The target is YukD from Streptococcus.

Target sequence: MEEEYLNATIRYKDKEIDIRFSKLLSLQKVKMLICLNNLDKALSIIPSNWHLEIQGKLLRIEQHRALKEYPLGDGDVLEVIINE

Starting antibody Fv, numbered sequentially along each chain: VH: EVQLVESGGGLVQPGGSLRLSCAASGFTFEDYAMHWVRQATGKGLEWVSGIELGDLAIYPDSVKGRFTISRENAKNSLYLQMNSLRAGDTAVYYCARVQRFDKDDYTGMDVWGQGTTVTVSS VL: DIQMTQSPSTLSASVGDRVTITCRASQSVSEYLAWYQQKPGKAPKLLIYKADELYSGVPSRFSGSGSGTEFTLTISSLQPDDFATYYCKQSLNLTTFGQGTKVEIK

Predicted starting complex, target first:
């Protein structure tokens, strides 16, 4: 079976980047890759304690669960949410 | 003897597709981010796409939805799938290895291929 | 999007001249700036990274300076091998090249 990928927009305030990654990843792993590749600097995310949430859908995505288990599609937006 | 060799360029009509390949040798391919950069005749360099560590791909607005960058680490190969091609996509396409310098992730494209030519014309 | 603007677009110079090329960013790119040299029909070559760090094997007559929004590439004494087009590139937010500066023989 061919590995499935997602083309998503990562948004923080007025900044966005469009990235493509494997749906075998969880949101927490996507965050780790964003930081590993310094894309957090591109989005001007200063706090280190944040997470990703799906926007515009009635879904609760568990941070450590594979994204392939959810009905996500290309063009979905993942919002950066600063933790308190 | 680090080398990058592009292939897959050619003549294609508007709306068509092409898949470019870049064969890497002489280094540990999976340890490096890889980018595509294009240059139309007589014009400047334009970044087209990058695939970062962990196979996270990034795109500018000009190509998102039309181009897909990917890699096969086992084959030391980088790819660019180009769909819905337009006349404005006519260029020489280079693949480039991205070197990270220092822990602060300052980068430079330190190795380039010689390019493959894509012509989009009726 | 961060726009990179180079000046001048074309520069005529003689061997031995000091050459200065400027690159301006539409917003701060900190020190995430590199310089490249390209000759006709050839792929670009990396000269400078981190605004002022000389890449391995690049002659010491090349130097870079600047941070934030304004950057300069200097060739202290132009050599015949240096007639080429030079590009700056920011890598803070995505990747954007300047439009290039062609250095021609006077």
């Amino acid at each position: 079976m061919e590995e499935e990928y997602l083309n998503a927009t990562i948004r923080y305030k007025d900044k966005e980047i469009d990235i493509r990654f494997s749906k075998l990843l969880s949101l927490q792993k996507v965050k780790m890759l964003i930081c590993l590749n310094n894309l957090d600097k591109a989005l001007s995310i200063i706090p280190s304690n944040w997470h990703l949430e799906i926007q515009g859908k009635l879904l609760r995505i568990e941070q450590h669960r594979a994204l392939k288990e959810y009905p996500l599609g290309d063009g979905d937006v993942l919002e950066v949410i600063i933790n308190e | 003897e680090v080398q990058l060799v592009e292939s897959g360029g050619g003549l294609v009509q508007p709306g068509g597709s092409l898949r470019l390949s870049c064969a890497a040798s002489g280094f540990t391919f999976e340890d490096y981010a890889m980018h595509w950069v294009r240059q139309a005749t007589g014009k400047g360099l334009e970044w087209v796409s990058g695939i970062e560590l962990g196979d996270l791909a990034i795109y500018p607005d000009s190509v998102k939805g039309r181009f897909t960058i990917s890699r096969e680490n086992a084959k030391n190969s980088l790819y660019l799938q180009m769909n819905s091609l337009r006349a404005g996509d006519t260029a020489v396409y280079y693949c480039a290895r991205v070197q990270r310098f220092d822990k602060d992730d300052y980068t430079g494209m330190d190795v380039w291929g010689q390019g493959t030519t894509v012509t989009v014309s009726s | 999007d961060i726009q990179m603007t180079q000046s001048p677009s074309t520069l005529s110079a003689s061997v031995g001249d000091r050459v200065t090329i400027t690159c301006r960013a539409s917003q701060s790119v900190s020190e995430y700036l590199a310089w490249y040299q390209q000759k006709p029909g050839k792929a670009p070559k990396l000269l400078i990274y981190k605004a002022d760090e000389l890449y391995s094997g690049v002659p010491s007559r090349f130097s870079g300076s600047g941070s934030g929004t304004e950057f300069t590439l200097t060739i202290s004494s132009l050599q015949p091998d240096d007639f080429a087009t030079y590009y700056c590139k920011q890598s803070l937010n995505l990747t954007t090249f300047g439009q290039g500066t062609k250095v021609e023989i006077k």

All structures and changes in binding described here are computational predictions, and none is confirmed by measurement.

## Trial 1

Heavy-chain Gly54Leu and Arg100His are made together. Gly54, in CDR-H2, grazes target Leu33, while Arg100, in CDR-H3, hydrogen-bonds to the backbone of target Leu36. Should the pair be adopted, the target is predicted to be held far more weakly, so the starting design stays. No reliable binding pose emerges. Leucine may crowd the space at position 54, or histidine may be too short to reach the backbone.

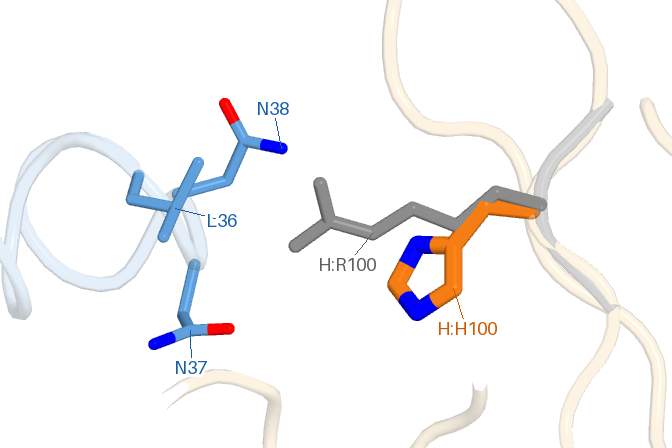
Heavy-chain Arg100His is overlaid on the earlier pose near target Leu36, Asn37 and Asn38, with the old side chain gray, the new one orange and target residues blue. Only one of the repeated predictions is pictured each time, with dashes for its possible hydrogen bonds; only those that persist from model to model count as bonds in the text.

## Trial 2

Heavy-chain Leu56Glu and Asp105Glu alter CDR-H2 and CDR-H3, respectively. Leu56 packs against target Ile19, Leu33 and Leu39, and Asp105 hydrogen-bonds to target Asn38. There is reason to expect weaker binding, and both substitutions are dropped. The antibody adopts a different pose, with Glu56 only brushing target Gln28, Lys31 and His64. Glu105 forms a salt bridge with target Lys29 and rests on Met32 and Leu36. The original hydrophobic patch probably cannot accommodate a carboxylate.

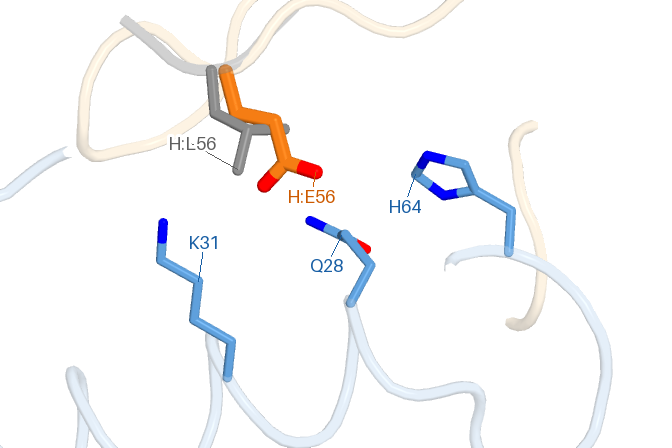
Heavy-chain Leu56Glu is shown near target Gln28, Lys31 and His64, with the earlier binder overlaid on the new pose.

## Trial 3

Heavy-chain Lys103Gly removes a CDR-H3 side chain that has no stable contact with the target. The predicted effect on binding is favorable, and the variant becomes the best design so far. Gly103 makes no stable contact either, but light-chain Leu94 now packs against target Ile17. The benefit appears indirect, perhaps from a more flexible loop or the loss of a positive charge.

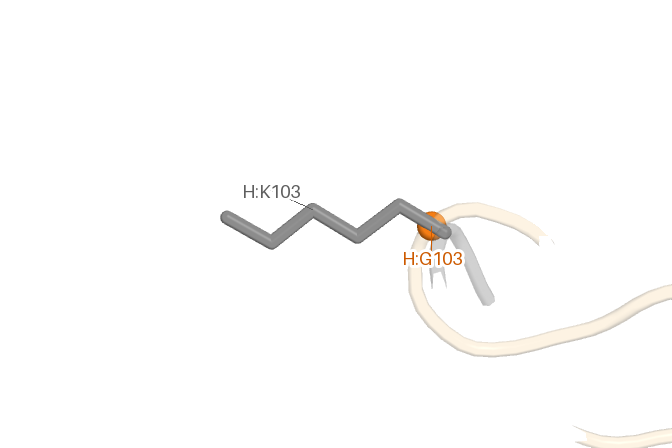
Heavy-chain Lys103Gly is shown, with no target residue close enough to draw.

## Trial 4

Heavy-chain Ile58Leu accompanies light-chain Ser30Asp. Ile58, in CDR-H2, lies against target Ile19, whereas Ser30, in CDR-L1, has no lasting target contact. With this pair, the target is predicted to be held far more tightly, and both substitutions carry forward.

Leu58 reaches target Ile17 as well as Ile19, while Asp30 makes no steady contact. Heavy-chain Leu56 trades target Leu39 for Phe21, and heavy-chain Asp61 no longer sits near the like charge of target Asp18. Better hydrophobic fit and reduced repulsion are plausible causes, but neither substitution can be credited alone.

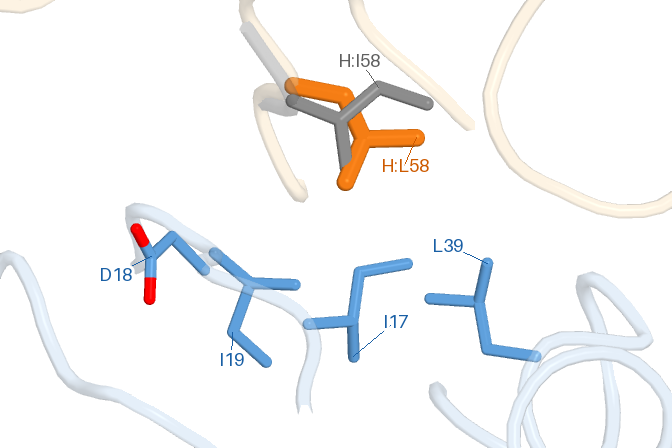
Heavy-chain Ile58Leu is shown with target Ile17, Asp18, Ile19 and Leu39.

## Trial 5

Heavy-chain Leu56Gly removes a side chain that contacts target Phe21 and Leu33. There is reason to expect much weaker binding, so Leu56 stays. The model finds no dependable pose. This leucine probably anchors CDR-H2 between the target's strand and helix, where glycine would leave a gap.

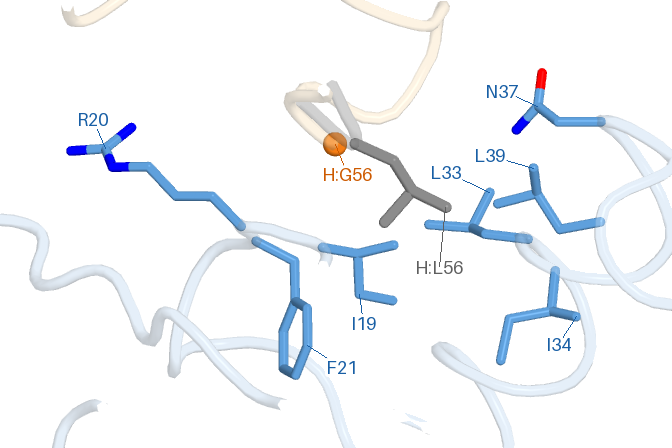
Heavy-chain Leu56Gly is overlaid on the earlier pose among target residues including Ile19, Phe21, Leu33 and Ile34.

## Trial 6

Heavy-chain Leu56Ser is paired with light-chain Leu92Trp. Leu56 rests on target Phe21 and Leu33, and Leu92, in CDR-L3, on target Lys41. The computed effect is strongly detrimental, and neither substitution is kept. The complex has no reliable pose. A small, polar serine is likely a poor filler for the hydrophobic patch. Since removing the Leu56 side chain is already very costly, little can be concluded about the tryptophan.

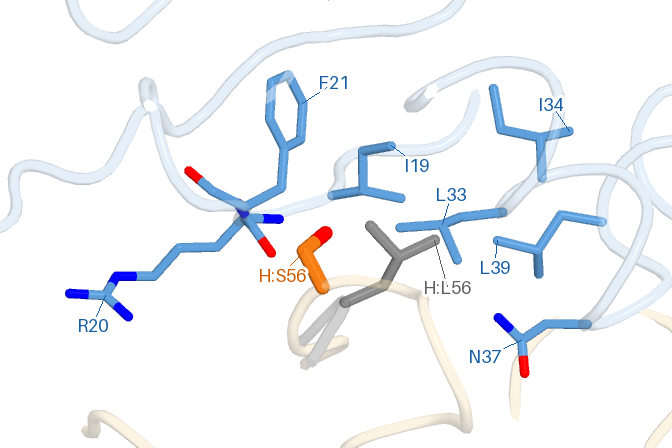
Heavy-chain Leu56Ser is overlaid on the earlier pose among target residues including Ile19, Phe21, Leu33 and Ile34.

## Trial 7

Heavy-chain Leu53Pro is combined with Gly103Lys, which restores the original lysine. Leu53, in CDR-H2, packs against target Leu36 and makes a backbone hydrogen bond to target Asn37; Gly103 has no stable contact. Should both be adopted, the predicted hold on the target is far weaker, so they are discarded. No pose is placed with confidence. Proline lacks an amide hydrogen and restricts the backbone, which may disrupt the bond to Asn37, while the lysine undoes an earlier gain.

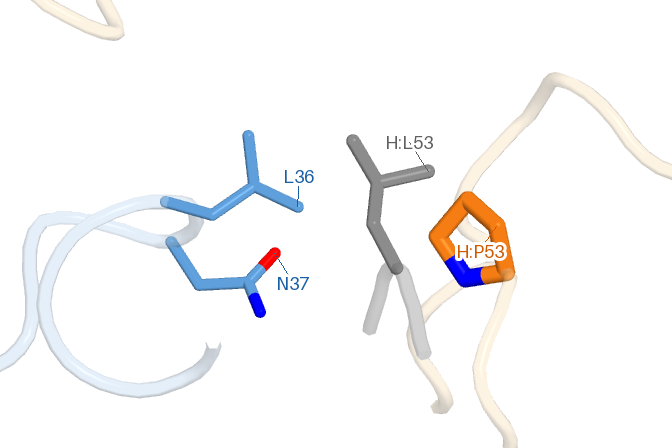
Heavy-chain Leu53Pro is overlaid on the earlier pose beside target Leu36 and Asn37.

## Trial 8

Heavy-chain Ala57Met changes a CDR-H2 residue whose backbone hydrogen-bonds to that of target Arg20. There is reason to expect stronger binding, and this becomes the best design so far. Met57 keeps the bond and adds packing against target Tyr5 and Arg20. Heavy-chain Leu56 gains target Ile34, while heavy-chain Lys64 stops packing against target Asp18. A long, flexible, uncharged side chain probably covers strand surface that alanine cannot reach.

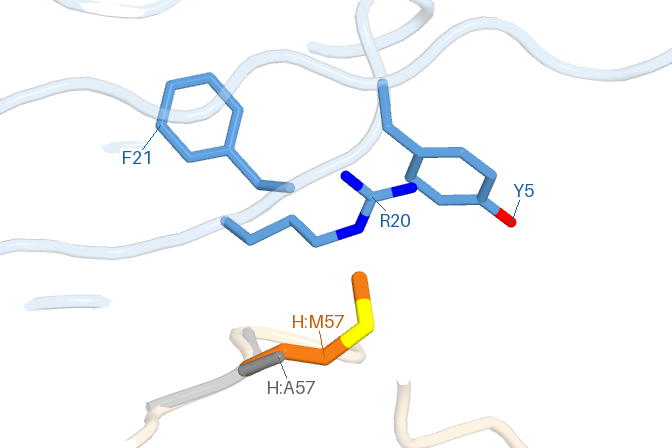
Heavy-chain Ala57Met is shown with target Tyr5, Arg20 and Phe21.

## Trial 9

Heavy-chain Glu52His replaces a CDR-H2 residue lying against target Asn37. The predicted effect is strongly detrimental, and Glu52 stays. His52 still contacts Asn37, but heavy-chain Arg100 loses its bond to the target Leu36 backbone, and heavy-chain Leu56 shifts from target Phe21 and Ile34 to Leu39. New contacts, including a hydrogen bond from light-chain Tyr32 to target Lys41, seem not to compensate. The glutamate's shape or charge may help position the surrounding loops.

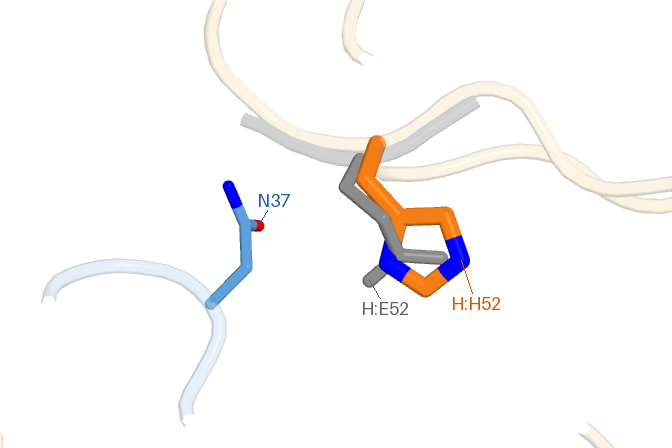
Heavy-chain Glu52His is shown beside target Asn37.

## Trial 10

Heavy-chain Leu53Tyr and Tyr59Asn both alter CDR-H2. Leu53 contacts target Leu36 and bonds through its backbone to Asn37, while Tyr59 lies against target Arg20. With these substitutions, the target is predicted to be held more weakly, and they are set aside. Tyr53 preserves the leucine's contacts and adds packing against Asn37, but Asn59 has no steady target contact. Losing the ring against Arg20 is the likelier cause, although the two changes are not separated.

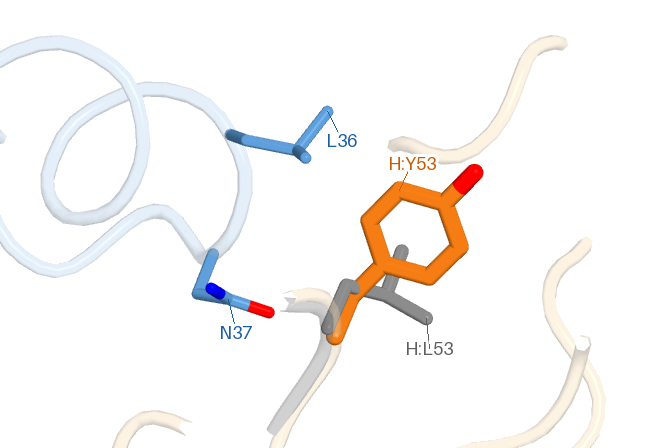
Heavy-chain Leu53Tyr is shown with target Leu36 and Asn37.

## Trial 11

Heavy-chain Met57Gln replaces the methionine that covers target Tyr5 and Arg20. Binding is expected to be neither stronger nor weaker, so Met57 remains. Gln57 keeps the backbone bond and packing with Arg20 and adds another hydrogen bond to it. It no longer contacts Tyr5, which heavy-chain Asp55 now engages, and heavy-chain Leu56 loses target Ile34. The polar gains may balance the lost packing.

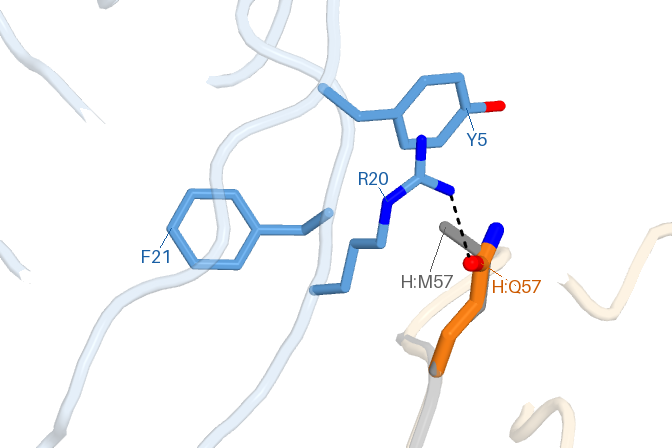
Heavy-chain Met57Gln is shown with target Tyr5, Arg20 and Phe21.

## Trial 12

Heavy-chain Met57Lys changes the same residue, which packs against target Tyr5 and Arg20. The modelled effect is detrimental, and methionine is retained. Lys57 keeps that packing and the backbone bond, but brings a positive charge close to Arg20. Heavy-chain Leu56 also slips from target Phe21 and Ile34 to Leu39. Repulsion is a likely cause, since the similarly flexible but neutral glutamine is tolerated.

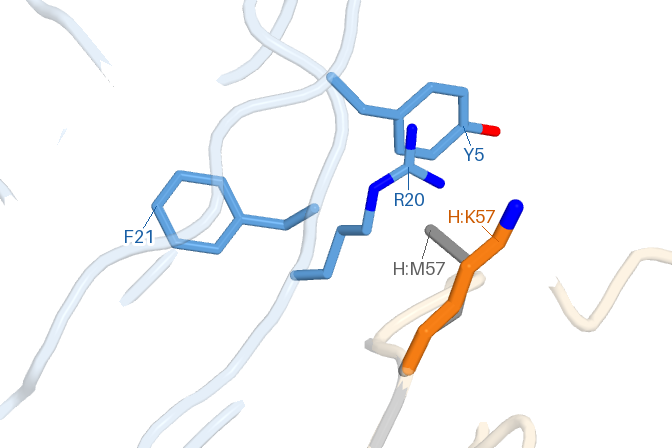
Heavy-chain Met57Lys is shown with target Tyr5, Arg20 and Phe21.

## Trial 13

Heavy-chain Tyr59Phe removes the hydroxyl from a ring resting on target Arg20. Should it be adopted, the target is predicted to be held about equally tightly, so Tyr59 stays. Phe59 packs against Arg20 as well, suggesting that the ring provides the useful contact and the hydroxyl is dispensable.

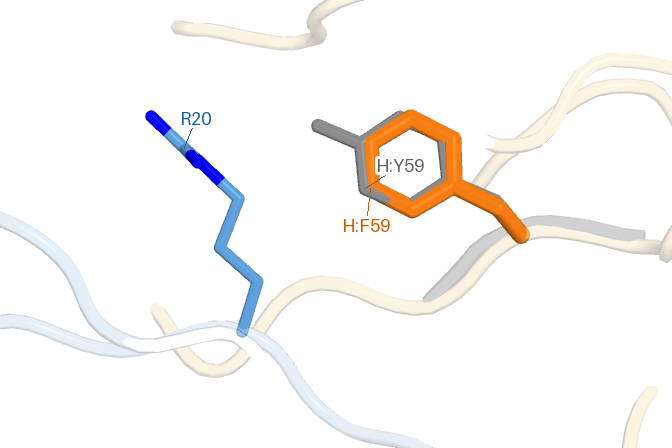
Heavy-chain Tyr59Phe is shown beside target Arg20.

## Trial 14

Heavy-chain Met57Phe places an aromatic ring where methionine meets target Tyr5 and Arg20. There is reason to expect weaker binding, and the substitution is dropped. Phe57 retains both contacts and the backbone bond. Heavy-chain Leu56 loses target Ile34, but it also does so with Gln57 at no net cost. The contacts do not clearly explain the result; a rigid ring may simply fit less well.

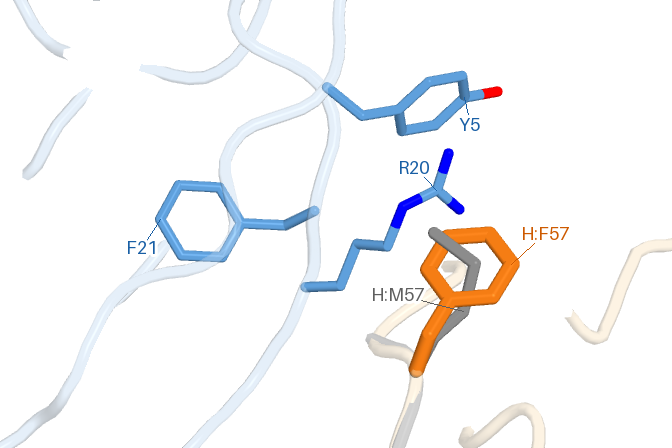
Heavy-chain Met57Phe is shown with target Tyr5, Arg20 and Phe21.

## Trial 15

Heavy-chain Asp105Glu lengthens a side chain that, in the best design so far, forms a salt bridge with target Lys41. The predicted effect is neutral, and Asp105 is kept. Glu105 packs against Lys41 without the bridge, which therefore seems inessential. This also points to Leu56Glu as the main liability in trial 2, although the background design differs.

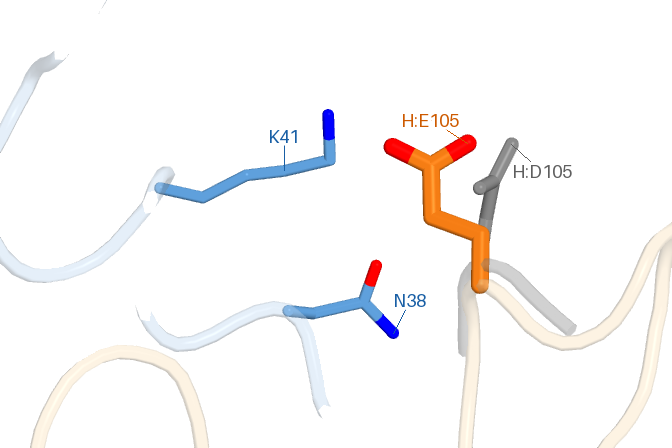
Heavy-chain Asp105Glu is shown with target Asn38 and Lys41.

## Trial 16

Heavy-chain Leu56Val and Met57Ile introduce adjacent beta-branched residues. Leu56 contacts target Ile19, Phe21, Leu33 and Ile34, and Met57 contacts target Tyr5 and Arg20. With both in place, the predicted hold on the target is weaker, and neither is adopted. Val56 reaches only Ile19 and Leu33, while Ile57 keeps its hold on Arg20 but misses Tyr5. Heavy-chain Tyr59 leaves Arg20 for target Asn7, and heavy-chain Asp61 again approaches target Asp18. Shorter reach at either position may be responsible.

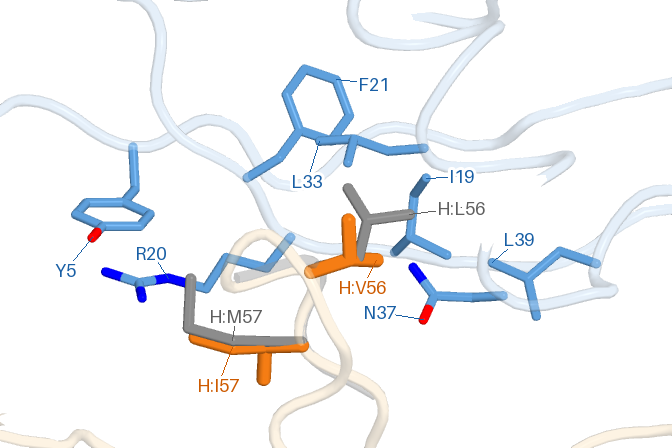
Heavy-chain Leu56Val and Met57Ile are shown among target residues including Tyr5, Ile19, Arg20, Phe21 and Leu33.

## Trial 17

Heavy-chain Met57Pro replaces the residue that packs against target Tyr5 and Arg20 and pairs with the Arg20 backbone. There is reason to expect far weaker binding, so Met57 stays. The model yields no trustworthy pose. Every other residue tried here preserves the backbone bond, and proline, with its constrained ring and missing amide hydrogen, probably cannot.

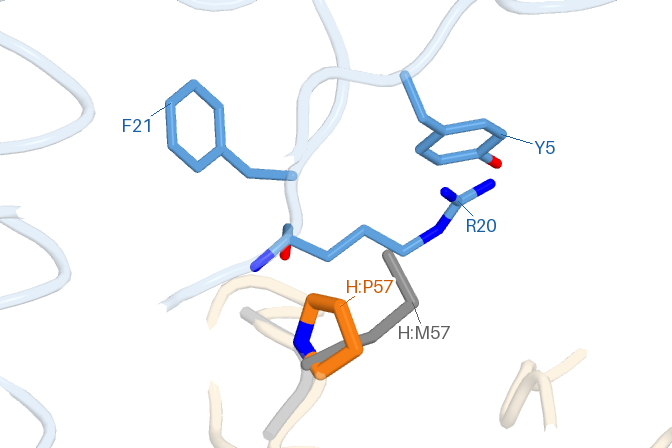
Heavy-chain Met57Pro is overlaid on the earlier pose near target Tyr5, Arg20 and Phe21.

## Trial 18

Heavy-chain Gly54Thr adds a side chain where glycine only skims target Leu33. The computed effect is strongly detrimental, and Gly54 is retained. Thr54 packs against Leu33, but heavy-chain Leu56 loses target Phe21 and Ile34. Added bulk or reduced backbone freedom may unseat the loop, which would also fit the result with leucine in trial 1.

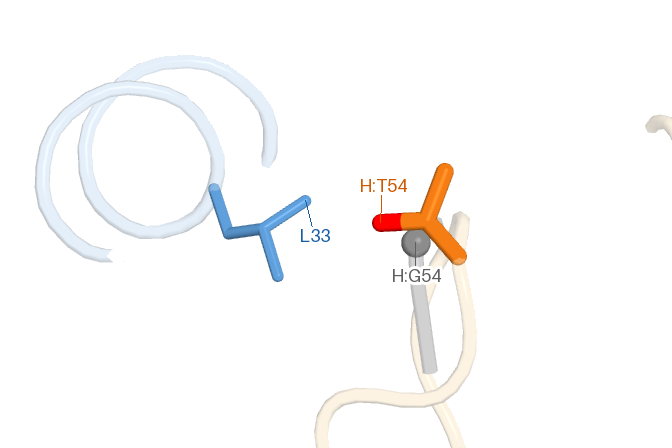
Heavy-chain Gly54Thr is shown beside target Leu33.

## Final design

The best design overall comes from trial 8 and carries heavy-chain Ala57Met, Ile58Leu and Lys103Gly with light-chain Ser30Asp. It is predicted to bind far more strongly than the starting design, with a confidently modelled interface.

Final sequence: VH: EVQLVESGGGLVQPGGSLRLSCAASGFTFEDYAMHWVRQATGKGLEWVSGIELGDLMLYPDSVKGRFTISRENAKNSLYLQMNSLRAGDTAVYYCARVQRFDGDDYTGMDVWGQGTTVTVSS VL: DIQMTQSPSTLSASVGDRVTITCRASQSVDEYLAWYQQKPGKAPKLLIYKADELYSGVPSRFSGSGSGTEFTLTISSLQPDDFATYYCKQSLNLTTFGQGTKVEIK

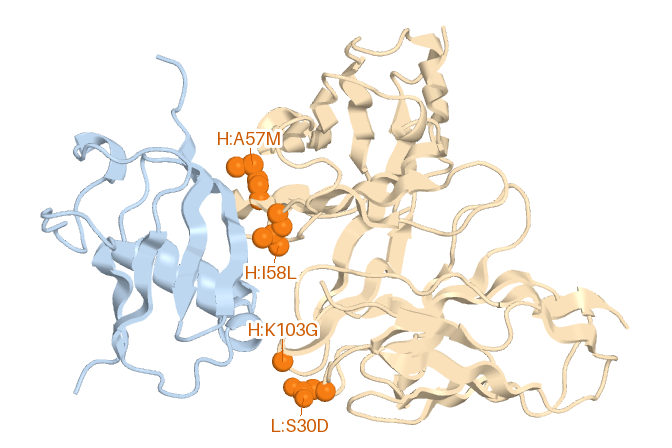
The final complex is shown with the target pale blue, the binder pale orange and the side chains that differ from the start as orange spheres.

## What the target favors

The predictions favor an interface centered on CDR-H2, spanning the target's Ile17–Phe21 strand and neighboring helix. Heavy-chain position 56 needs a hydrophobic side chain with leucine's reach, against target Ile19, Phe21, Leu33 and Ile34. Position 57 needs a backbone free to bond with target Arg20 and a flexible, uncharged side chain such as methionine or glutamine. An aromatic ring at 59 also suits Arg20. Leucine at 58, against target Ile19, is favored together with light-chain Asp30.

Along the helix, the best design keeps heavy-chain Glu52, Leu53 and Arg100 against target Leu36 and Asn37. Either acidic residue serves at heavy-chain 105 near target Lys41, and glycine is preferred at 54 and 103. Light-chain Tyr32, Leu92, Asn93 and Leu94 add contacts with target Lys41, Ala42 and Ile17.

The predictions argue against small or charged residues at heavy-chain 56, against proline, positive charge or a bulky ring at 57, and against histidine at 52. They also disfavor added bulk at 54, where a new contact comes with poorer seating of heavy-chain Leu56.